The target is a coenzyme Q-binding protein COQ10 START domain-containing protein from Actinomycetes.

Target sequence: MRSIHLLVRVPADPATAYTAVSDFARYPELADDVRQARTGPPGTRQETYWEVNFRRGIMRWHETEVFDAERLRIDFEQSDGDFDDFRGAWQVTVADGGSDVRFEVTYDFGIESLSGLMDPIAERVIKRAAVQVLGGLFGPIDVLEGAEALTDLDTVPTAIAAQAAATGAAGYSDATATVPALPGTV

Starting minibinder sequence: MSRRERRRLRRRFARILRFVFREILDRFRPLLSPEQFEEFRRRAEELEDRLIEEFDDGEERRGDSGEEQFQRLSQNEEFQELLNLYYASQ

Computed backbone of the complex, before any changes:
């Protein structure tokens, strides 16, 4: 199980920001990895079907959303889908020059041995999608918290590349030189 | 377990495997020659297919719960070796 968040300052008043973020049907046109967002009947409670690219895979789920326009908050939770647990919230608050949009997600794929692989990828995909949505809705935005996972540069590959260039430490980056032997050794 | 729950679990299992195997392939593609990668890919895809077959067989023959199916995945030595290779490449 992993909990992630973003805090993003947007140049729109709180009610405008809330209304724009609530329009999930627009997300596929705003975020590269969001393949579909098919919203059900509108209301304070809504069902949405999502399809999202997670690198080379696709995650699909149905989601219940609860809209609280007085609090400027949307709570969401997977009702059926590819996660073991997937829930979170959008929360809009007033800020100087506009609004702060807080986006929180707690997710669990239900397989602890895979969490080292899946959790960091999911964090990057989810956060990148949220930033792309907010940027597409509001133009210039400022990510105040949670941006660490959004760097395109994996610090490990950068460190490996620098090390290899300086000393010929190819052995570190080539630890996988015997990879073809491992999956088929029996 | 109901038929609907069974289909849901199989769908989730297959999609998680697809996610994992595609990420592993993506990680190793630039590290291998084209010929080495093709062999790696074939072996990985064969393993993915066998894991899905074992899921289907476990459900039909043993009536395994979803928890039991995911526990069996964690105990598959070939899959765990592949994961360990991936983690070592980080």
């Amino acid at each position: 199980m992993r909990s992630i968040h973003l805090l993003v300052r947007v140049p729109a008043d709180p009610a405008t920001a809330y209304t724009a973020v609530s329009d999930f049907a627009r997300y596929p046109e705003l975020a590269d990895d969001v393949r579909q967002a098919r919203t059900g009947p509108p209301g304070t409670r809504q069902e949405t079907y999502w399809e999202v690219n997670f690198r080379r895979g696709i995650m699909r789920w149905h989601e219940t959303e609860v809209f609280d326009a007085e609090r400027l908050r949307i709570d969401f939770e997977q009702s059926d889908g590819d996660f073991d647990d997937f829930r979170g919230a959008w929360q809009v608050t007033v800020a100087d020059g506009g609004s702060d949009v807080r986006f929180e997600v707690t997710y669990d794929f239900g397989i602890e041995s895979l969490s080292g692989l899946m959790d960091p990828i999911a964090e990057r995909v989810i956060k990148r999608a949220a930033v792309q949505v907010l940027g597409g809705l509001f133009g210039p935005i400022d990510v105040l918290e949670g941006a660490e996972a959004l760097t395109d540069l994996d610090t490990v590959p950068t460190a490996i590349a620098a090390q290899a260039a300086a000393t010929g430490a190819a052995g570190y980056s080539d630890a996988t030189a015997t990879v073809p032997a491992l999956p088929g050794t029996v | 377990m109901s038929r609907r729950e069974r289909r849901r679990l199989r769908r989730r299992f297959a999609r998680i495997l697809r996610f994992v195997f595609r990420e592993i392939l993506d990680r190793f593609r630039p590290l291998l020659s084209p010929e080495q990668f093709e062999e790696f890919r074939r072996r990985a895809e064969e393993l993915e297919d066998r894991l899905i077959e074992e899921f289907d067989d476990g459900e039909e023959r043993r009536g395994d719960s979803g928890e039991e199916q995911f526990q069996r995945l964690s105990q598959n030595e070939e899959f765990q070796e592949l994961l360990n290779l991936y983690y070592a490449s980080q």

All structures and binding effects described here are computed, and none has been measured.

## Candidate 1: R15Y, F19V, L85F

In the starting binder, R15 forms a salt bridge with target D82, F19 lies against target F54, F109, M118 and I121, and L85 touches target V179 and L182. Once R15Y, F19V and L85F are introduced, the predicted interaction weakens, so the starting design remains the parent sequence.

Y15 lies along target F54 and G57 to M59, leaving D82 to binder R11, and F85 meets target P180. V19 reaches only M118 and I121. Losing its aromatic partners is a plausible cost, though the substitutions are not separated.

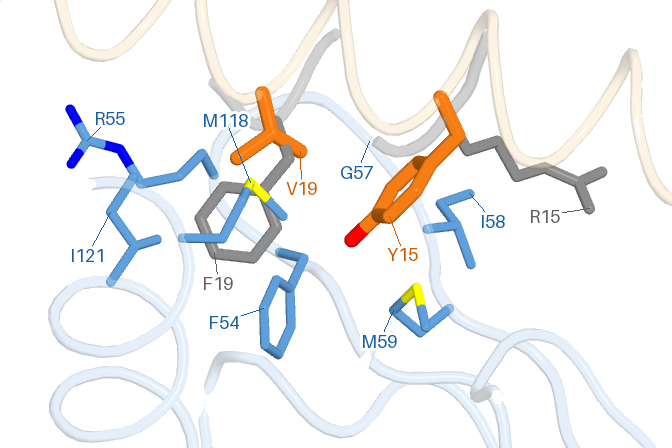
F19V and R15Y near target F54, M59, M118 and I121, with old side chains in gray, new ones in orange and target residues in blue. Throughout, dashed lines are the polar contacts of just the one model drawn; the discussion ignores those that don't recur across predictions.

## Candidate 2: I16R, D26E

Binder I16 rests on target I111 and M118, while D26, further along helix 1, pairs with target R55 and R56. Predicted binding strength for the I16R, D26E variant is lower than for the parent sequence.

In a shifted pose, R16 hydrogen-bonds to the target D82 backbone but sits among F109, I111 and M118, where its charge may be poorly accommodated. E26 keeps only the R56 salt bridge.

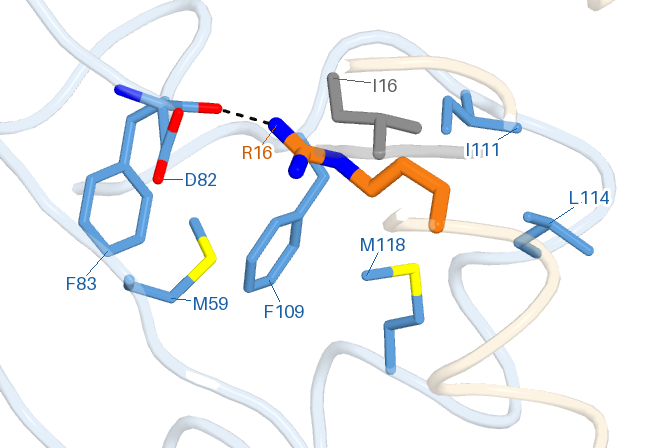
I16R among target D82, F109, I111 and M118.

## Candidate 3: R22N

Binder R22, in helix 1, lies against target R56. According to the prediction, R22N makes the binder better at holding the target, and this candidate becomes the parent sequence.

N22 still touches R56 and adds a hydrogen bond to its backbone. The pose shifts, and binder D26 loses its salt bridge to target R55. A short, neutral amide probably suits a neighboring arginine better than another positive side chain does.

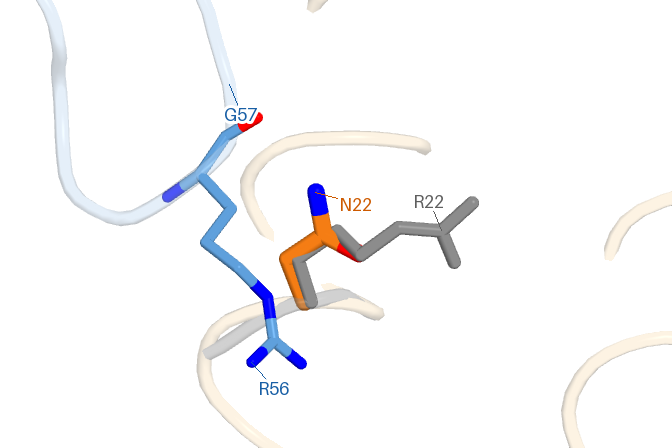
R22N beside target R56 and G57, with the old binder superimposed on the new pose.

## Candidate 4: A14L, E39S, S74D, L85F

Binder A14 has no consistent target contact, E39 touches target Y172, S74 grazes target S113, and L85 now rests on target Q163. Versus the parent sequence, the combination of A14L, E39S, S74D and L85F is predicted to bind better, and all four are carried forward.

D74, in helix 3, hydrogen-bonds to the side chain and backbone of S113, and F85, in helix 4, lies on target G168 and Y172. L14 and S39 make little or no contact. The pose shifts, bringing binder F28 onto target A165 and A169. The carboxylate's hydrogen bonds and the aromatic packing may both help, but neither is tested alone, and L85F also appears in the weaker candidate 1.

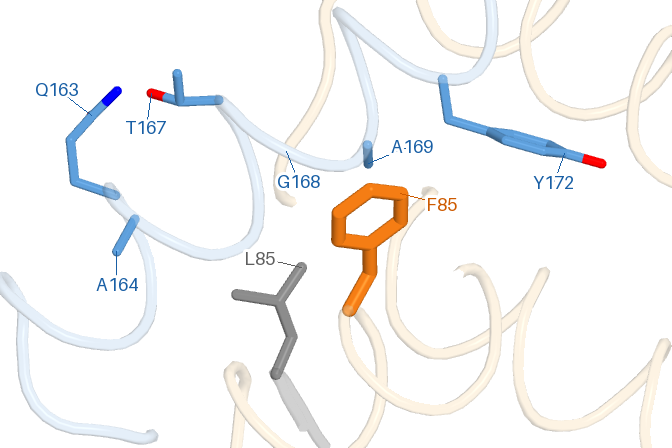
L85F with target Q163, G168 and Y172.

## Candidate 5: R12L, Q36R, E78A

Binder R12 pairs with target D84 and hydrogen-bonds to the backbones of target D82 and F109. Q36 brushes target A170 and S173, and E78 hydrogen-bonds to target Y172. With R12L, Q36R and E78A in place, the modelled interaction weakens sharply.

L12 merely touches D82, A78 touches Y172 without a hydrogen bond, and R36 stays peripheral. The likely cost is the loss of polar interactions that leucine and alanine side chains cannot supply.

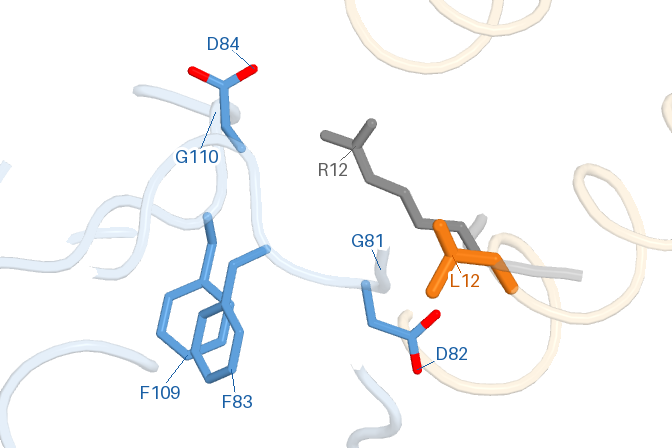
R12L near target D82, D84 and F109.

## Candidate 6: R27F, F28L, A88V, Q90I

Binder F28 covers target A165 and A169, whereas R27, A88 and Q90 only skim the target around P157, A161 and A165. Computed binding strength for the R27F, F28L, A88V, Q90I variant falls below that of the parent sequence.

L28 retains only A169, F27 remains marginal, and V88 and I90 make no lasting contact. Binder E78 and F85 also lose target Y172. Poorer coverage of this alanine-rich target helix may explain the decline.

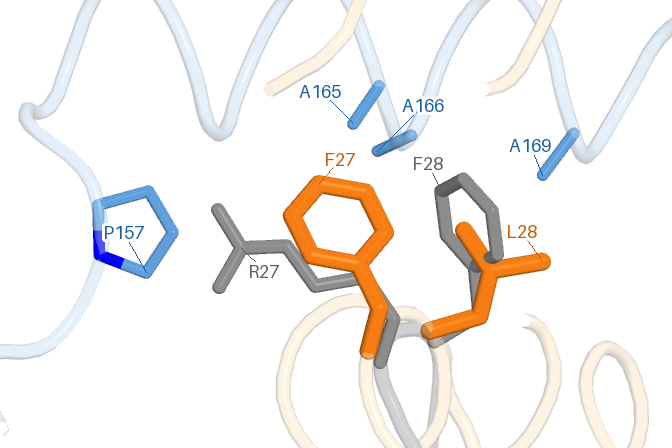
F28L and R27F with target P157, A165 and A169.

## Candidate 7: E23D, S39V, Y87G

Binder E23 pairs with target R55 and lies across L117 and I121, while S39 grazes target S173. Y87 rests on target G116 and L117 and hydrogen-bonds to the S113 and L117 backbones. The prediction is that E23D, S39V and Y87G make the binder far worse at holding the target.

No reliable bound structure emerges. Glycine removes the whole tyrosine side chain and aspartate shortens the reach toward R55, so either could be responsible.

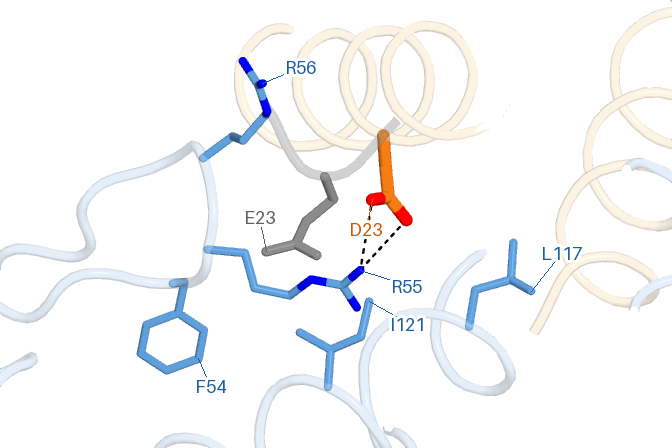
E23D near target R55, L117 and I121.

## Candidate 8: F19R

Binder F19 projects from helix 1 onto target F54, M118 and I121. Versus the parent sequence, F19R is expected to bind far worse.

The variant cannot be placed on the target with confidence, so its contacts are unknown. This single substitution does show that position 19 matters, probably because the hydrophobic patch offers little to compensate for burying a charge.

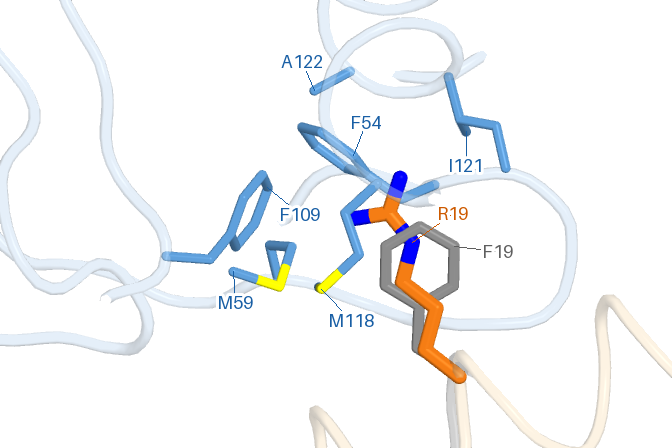
F19R among target F54, F109, M118 and I121, with the variant superimposed on the earlier design's pose.

## Candidate 9: F19L, A44R, L73R, E78K

Binder F19 occupies that same patch, L73 touches target I111, A44 lightly contacts target Y172, and E78 hydrogen-bonds to it. Once F19L, A44R, L73R and E78K are introduced, the computed interaction becomes much weaker.

The bound arrangement is again uncertain. Leucine preserves hydrophobicity but loses the ring, and the other substitutions put positive charge at positions facing nonpolar or aromatic target residues. Any of these could contribute.

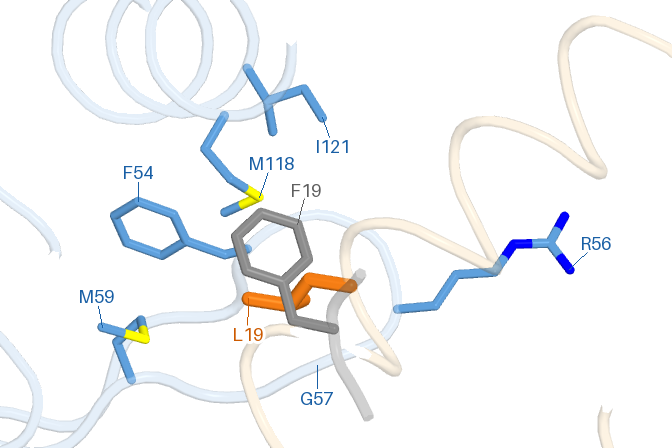
F19L with target F54, M118 and I121.

## Candidate 10: F13Y, Q69L, F79V

Binder F13 and Q69 have no persistent target partners, and F79, in helix 4, rests on target L114. Predicted binding strength for the F13Y, Q69L, F79V variant is higher than for the parent sequence, which it replaces.

Y13 and L69 remain out of regular contact, and V79 scarcely reaches L114. Elsewhere, binder I24 regains target L117, and D74 adds contact with target I111 and another hydrogen bond to S113, while binder Q80 loses its own bond to S113. The substituted residues' contacts do not explain the gain, which may be indirect.

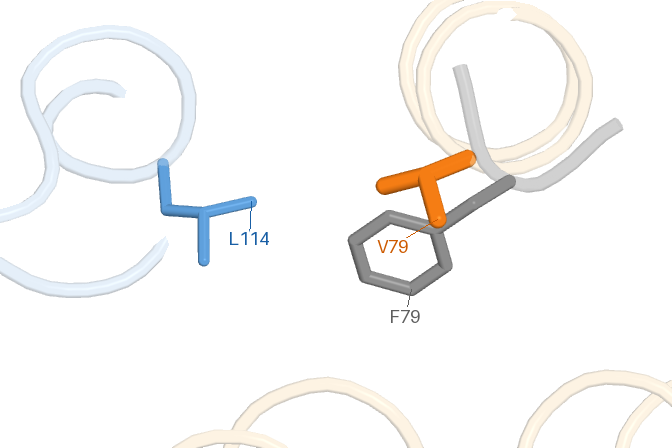
F79V beside target L114.

## Candidate 11: D74Y

Binder D74 touches target I111 and hydrogen-bonds with both the side chain and backbone of target S113. According to the prediction, D74Y leaves the binder much less able to hold the target.

There is no trustworthy pose to inspect. A small carboxylate is well suited to accepting hydrogen bonds near the start of a helix, where S113 sits, and a bulky tyrosine probably cannot reproduce that geometry.

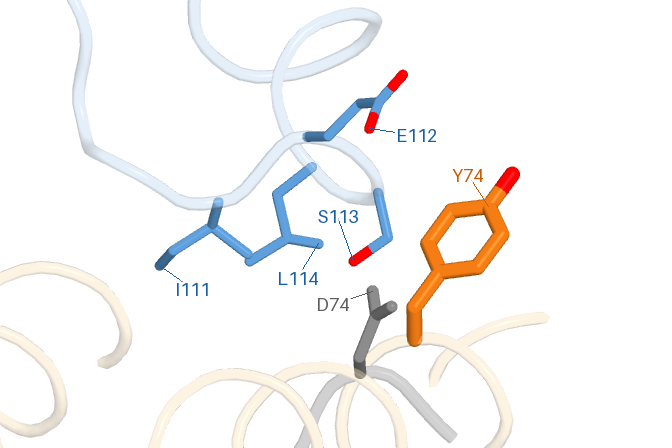
D74Y near target I111, E112, S113 and L114.

## Candidate 12: R15L, F28M, R43V, D74I

Binder R15 pairs with target D82 beside target R60, F28 covers target A165 and A169, R43 hydrogen-bonds to the target Y172 backbone, and D74 engages target S113. Versus the parent sequence, the R15L, F28M, R43V, D74I variant is modelled as binding far worse.

The pose shifts, and M28 and V43 lose regular contact. L15 touches target M59 and D82, and I74 touches S113 without hydrogen bonds. Several attachments vanish together, and the loss at position 74 is consistent with the D74Y result.

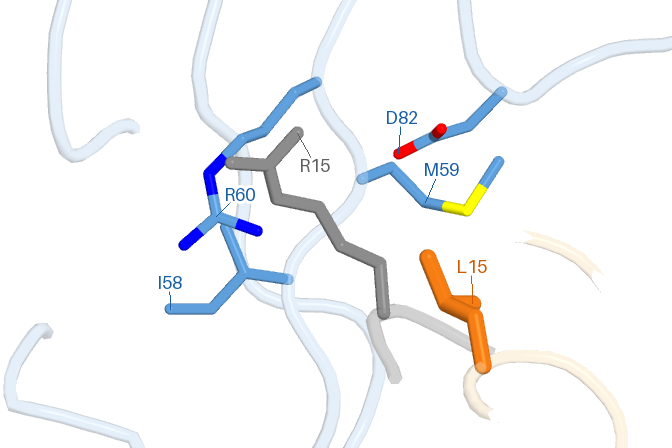
R15L with target M59, R60 and D82.

## Candidate 13: R12K, R15Q

Binder R12 forms a salt bridge with target D84. R15 forms one with target D82, but also lies close to the positive target R60. Once R12K and R15Q are introduced, the predicted interaction strengthens, and both enter the parent sequence.

K12 keeps the D84 salt bridge and hydrogen-bonds to the backbones of target D82 and F109. Q15 touches target I58 and hydrogen-bonds to its backbone, while binder R11 takes over D82. Glutamine seems to add a link to the target strand without leaving that acid unpaired.

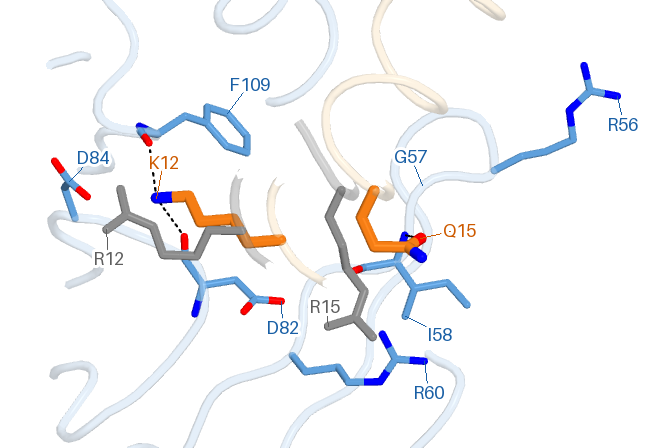
R12K and R15Q near target I58, R60, D82, D84 and F109.

## Candidate 14: Q15R

Q15R restores the original arginine in place of the glutamine bonded to target I58, leaving binder K12 unchanged. Computed binding strength for this variant is far lower than for the parent sequence.

R15 abandons I58 and reclaims target D82 from binder R11, again beside target R60. This reversal points to glutamine as the important substitution in candidate 13. Its backbone hydrogen bond is a plausible reason. Charge repulsion is an incomplete explanation, since R11 also sits near R60 in the parent sequence.

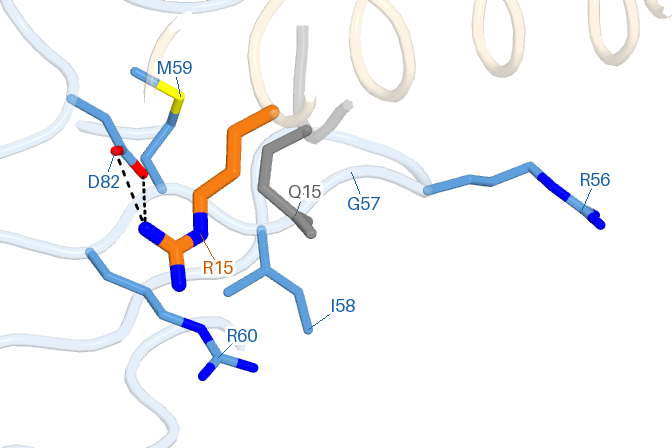
Q15R with target I58, R60 and D82.

## Candidate 15: V20I, E78G

Binder V20 nestles among target L114, L117 and M118, and E78 hydrogen-bonds to target Y172 and touches P180. In the prediction, V20I and E78G make the binder worse at holding the target.

I20 keeps the same partners, but G78 has none. The pose shifts, and binder F28, L32 and F40 lose target A165, A169 and Y172, respectively. Glycine, which can also destabilize a helix, is the likelier cause, although isoleucine's extra bulk cannot be excluded.

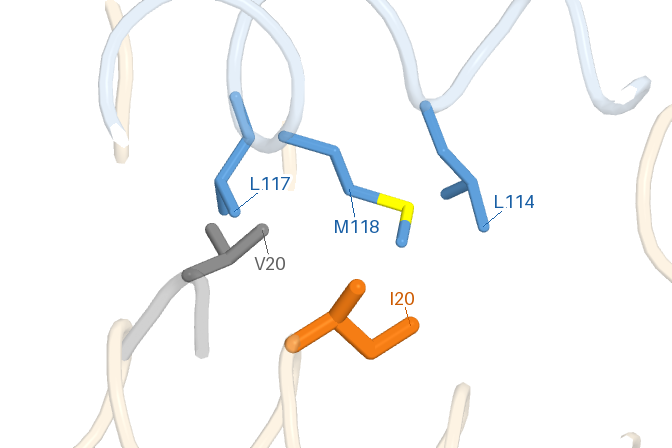
V20I among target L114, L117 and M118.

## Candidate 16: K12R, F19E

Binder K12 engages target D82, D84 and F109, while F19 contacts target F54, R55, F109, M118 and I121. Against the parent sequence, K12R with F19E is predicted to bind far worse.

R12 reproduces the lysine's contacts. E19 keeps F54 but leaves the rest of the hydrophobic patch, hydrogen-bonding to the backbones of target R56 and G57. Vacating the patch is the probable cost, in line with the other substitutions at position 19.

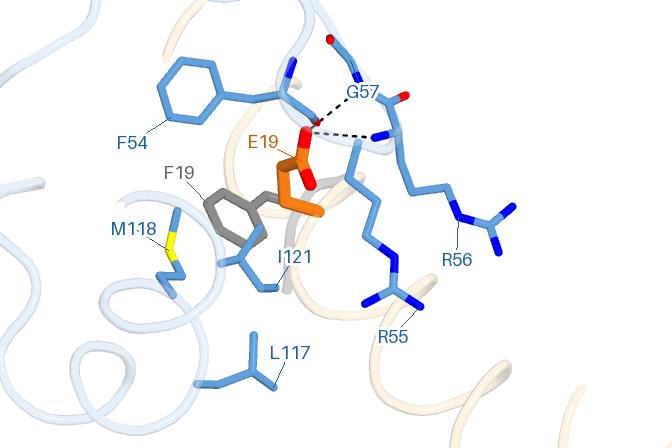
F19E near target F54, R56, G57, M118 and I121.

## Candidate 17: E54F, Y86F, Y87N

Binder E54 just reaches target P183. In helix 4, Y86 rests on target L117, and Y87 covers target G116 and L117 while hydrogen-bonding to the L117 backbone. After E54F, Y86F and Y87N are introduced, the modelled interaction weakens greatly.

The complex is too uncertain to assign contacts. Y86F retains a ring whereas Y87N removes one, making Y87N the stronger suspect, but neither this candidate nor candidate 7 isolates position 87.

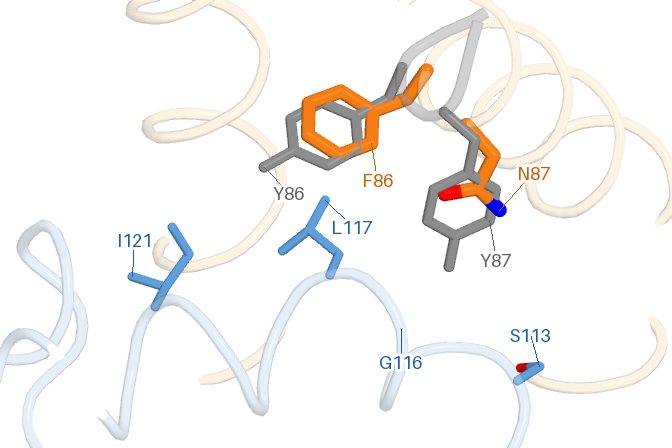
Y87N and Y86F near target S113, G116 and L117, with the variant superimposed on the earlier design's pose.

## The resulting design

Candidate 13 is the best overall, with a confidently modelled interface and far better predicted binding than the start. It carries R12K, F13Y, A14L, R15Q, R22N, E39S, Q69L, S74D, F79V and L85F.

Final sequence: MSRRERRRLRRKYLQILRFVFNEILDRFRPLLSPEQFESFRRRAEELEDRLIEEFDDGEERRGDSGEELFQRLDQNEEVQELLNFYYASQ

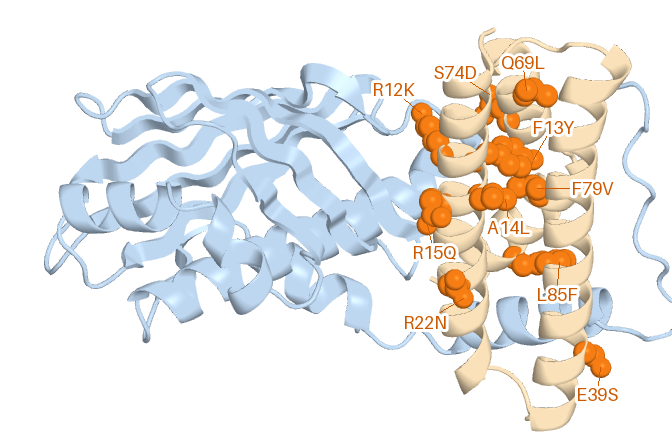
The whole final complex, with the target in pale blue, the binder in pale orange and side chains that differ from the start as orange spheres.

## What the target favors

The predictions favor a hydrophobic center, with binder F19 against target F54, F109, M118 and I121, and binder I16, V20, Y86 and Y87 covering the target from I111 to M118. Around it, they favor compact polar side chains that reach the target backbone: Q15 for target I58, D74 for target S113, and N22 beside target R56. Single substitutions support positions 15, 19, 22 and 74 directly.

Combined substitutions suggest keeping a positive residue at binder position 12 for target D84, glutamates at 23 and 78 for target R55 and Y172, and aromatic rings at 28 and 85 along the target helix from A165 to Y172.

The predictions disfavor charged or smaller residues at binder position 19, arginine at 15, and bulky or nonpolar replacements for D74. With less certainty, they also argue against charge at 16, losing the Y87 ring and removing the E78 carboxylate.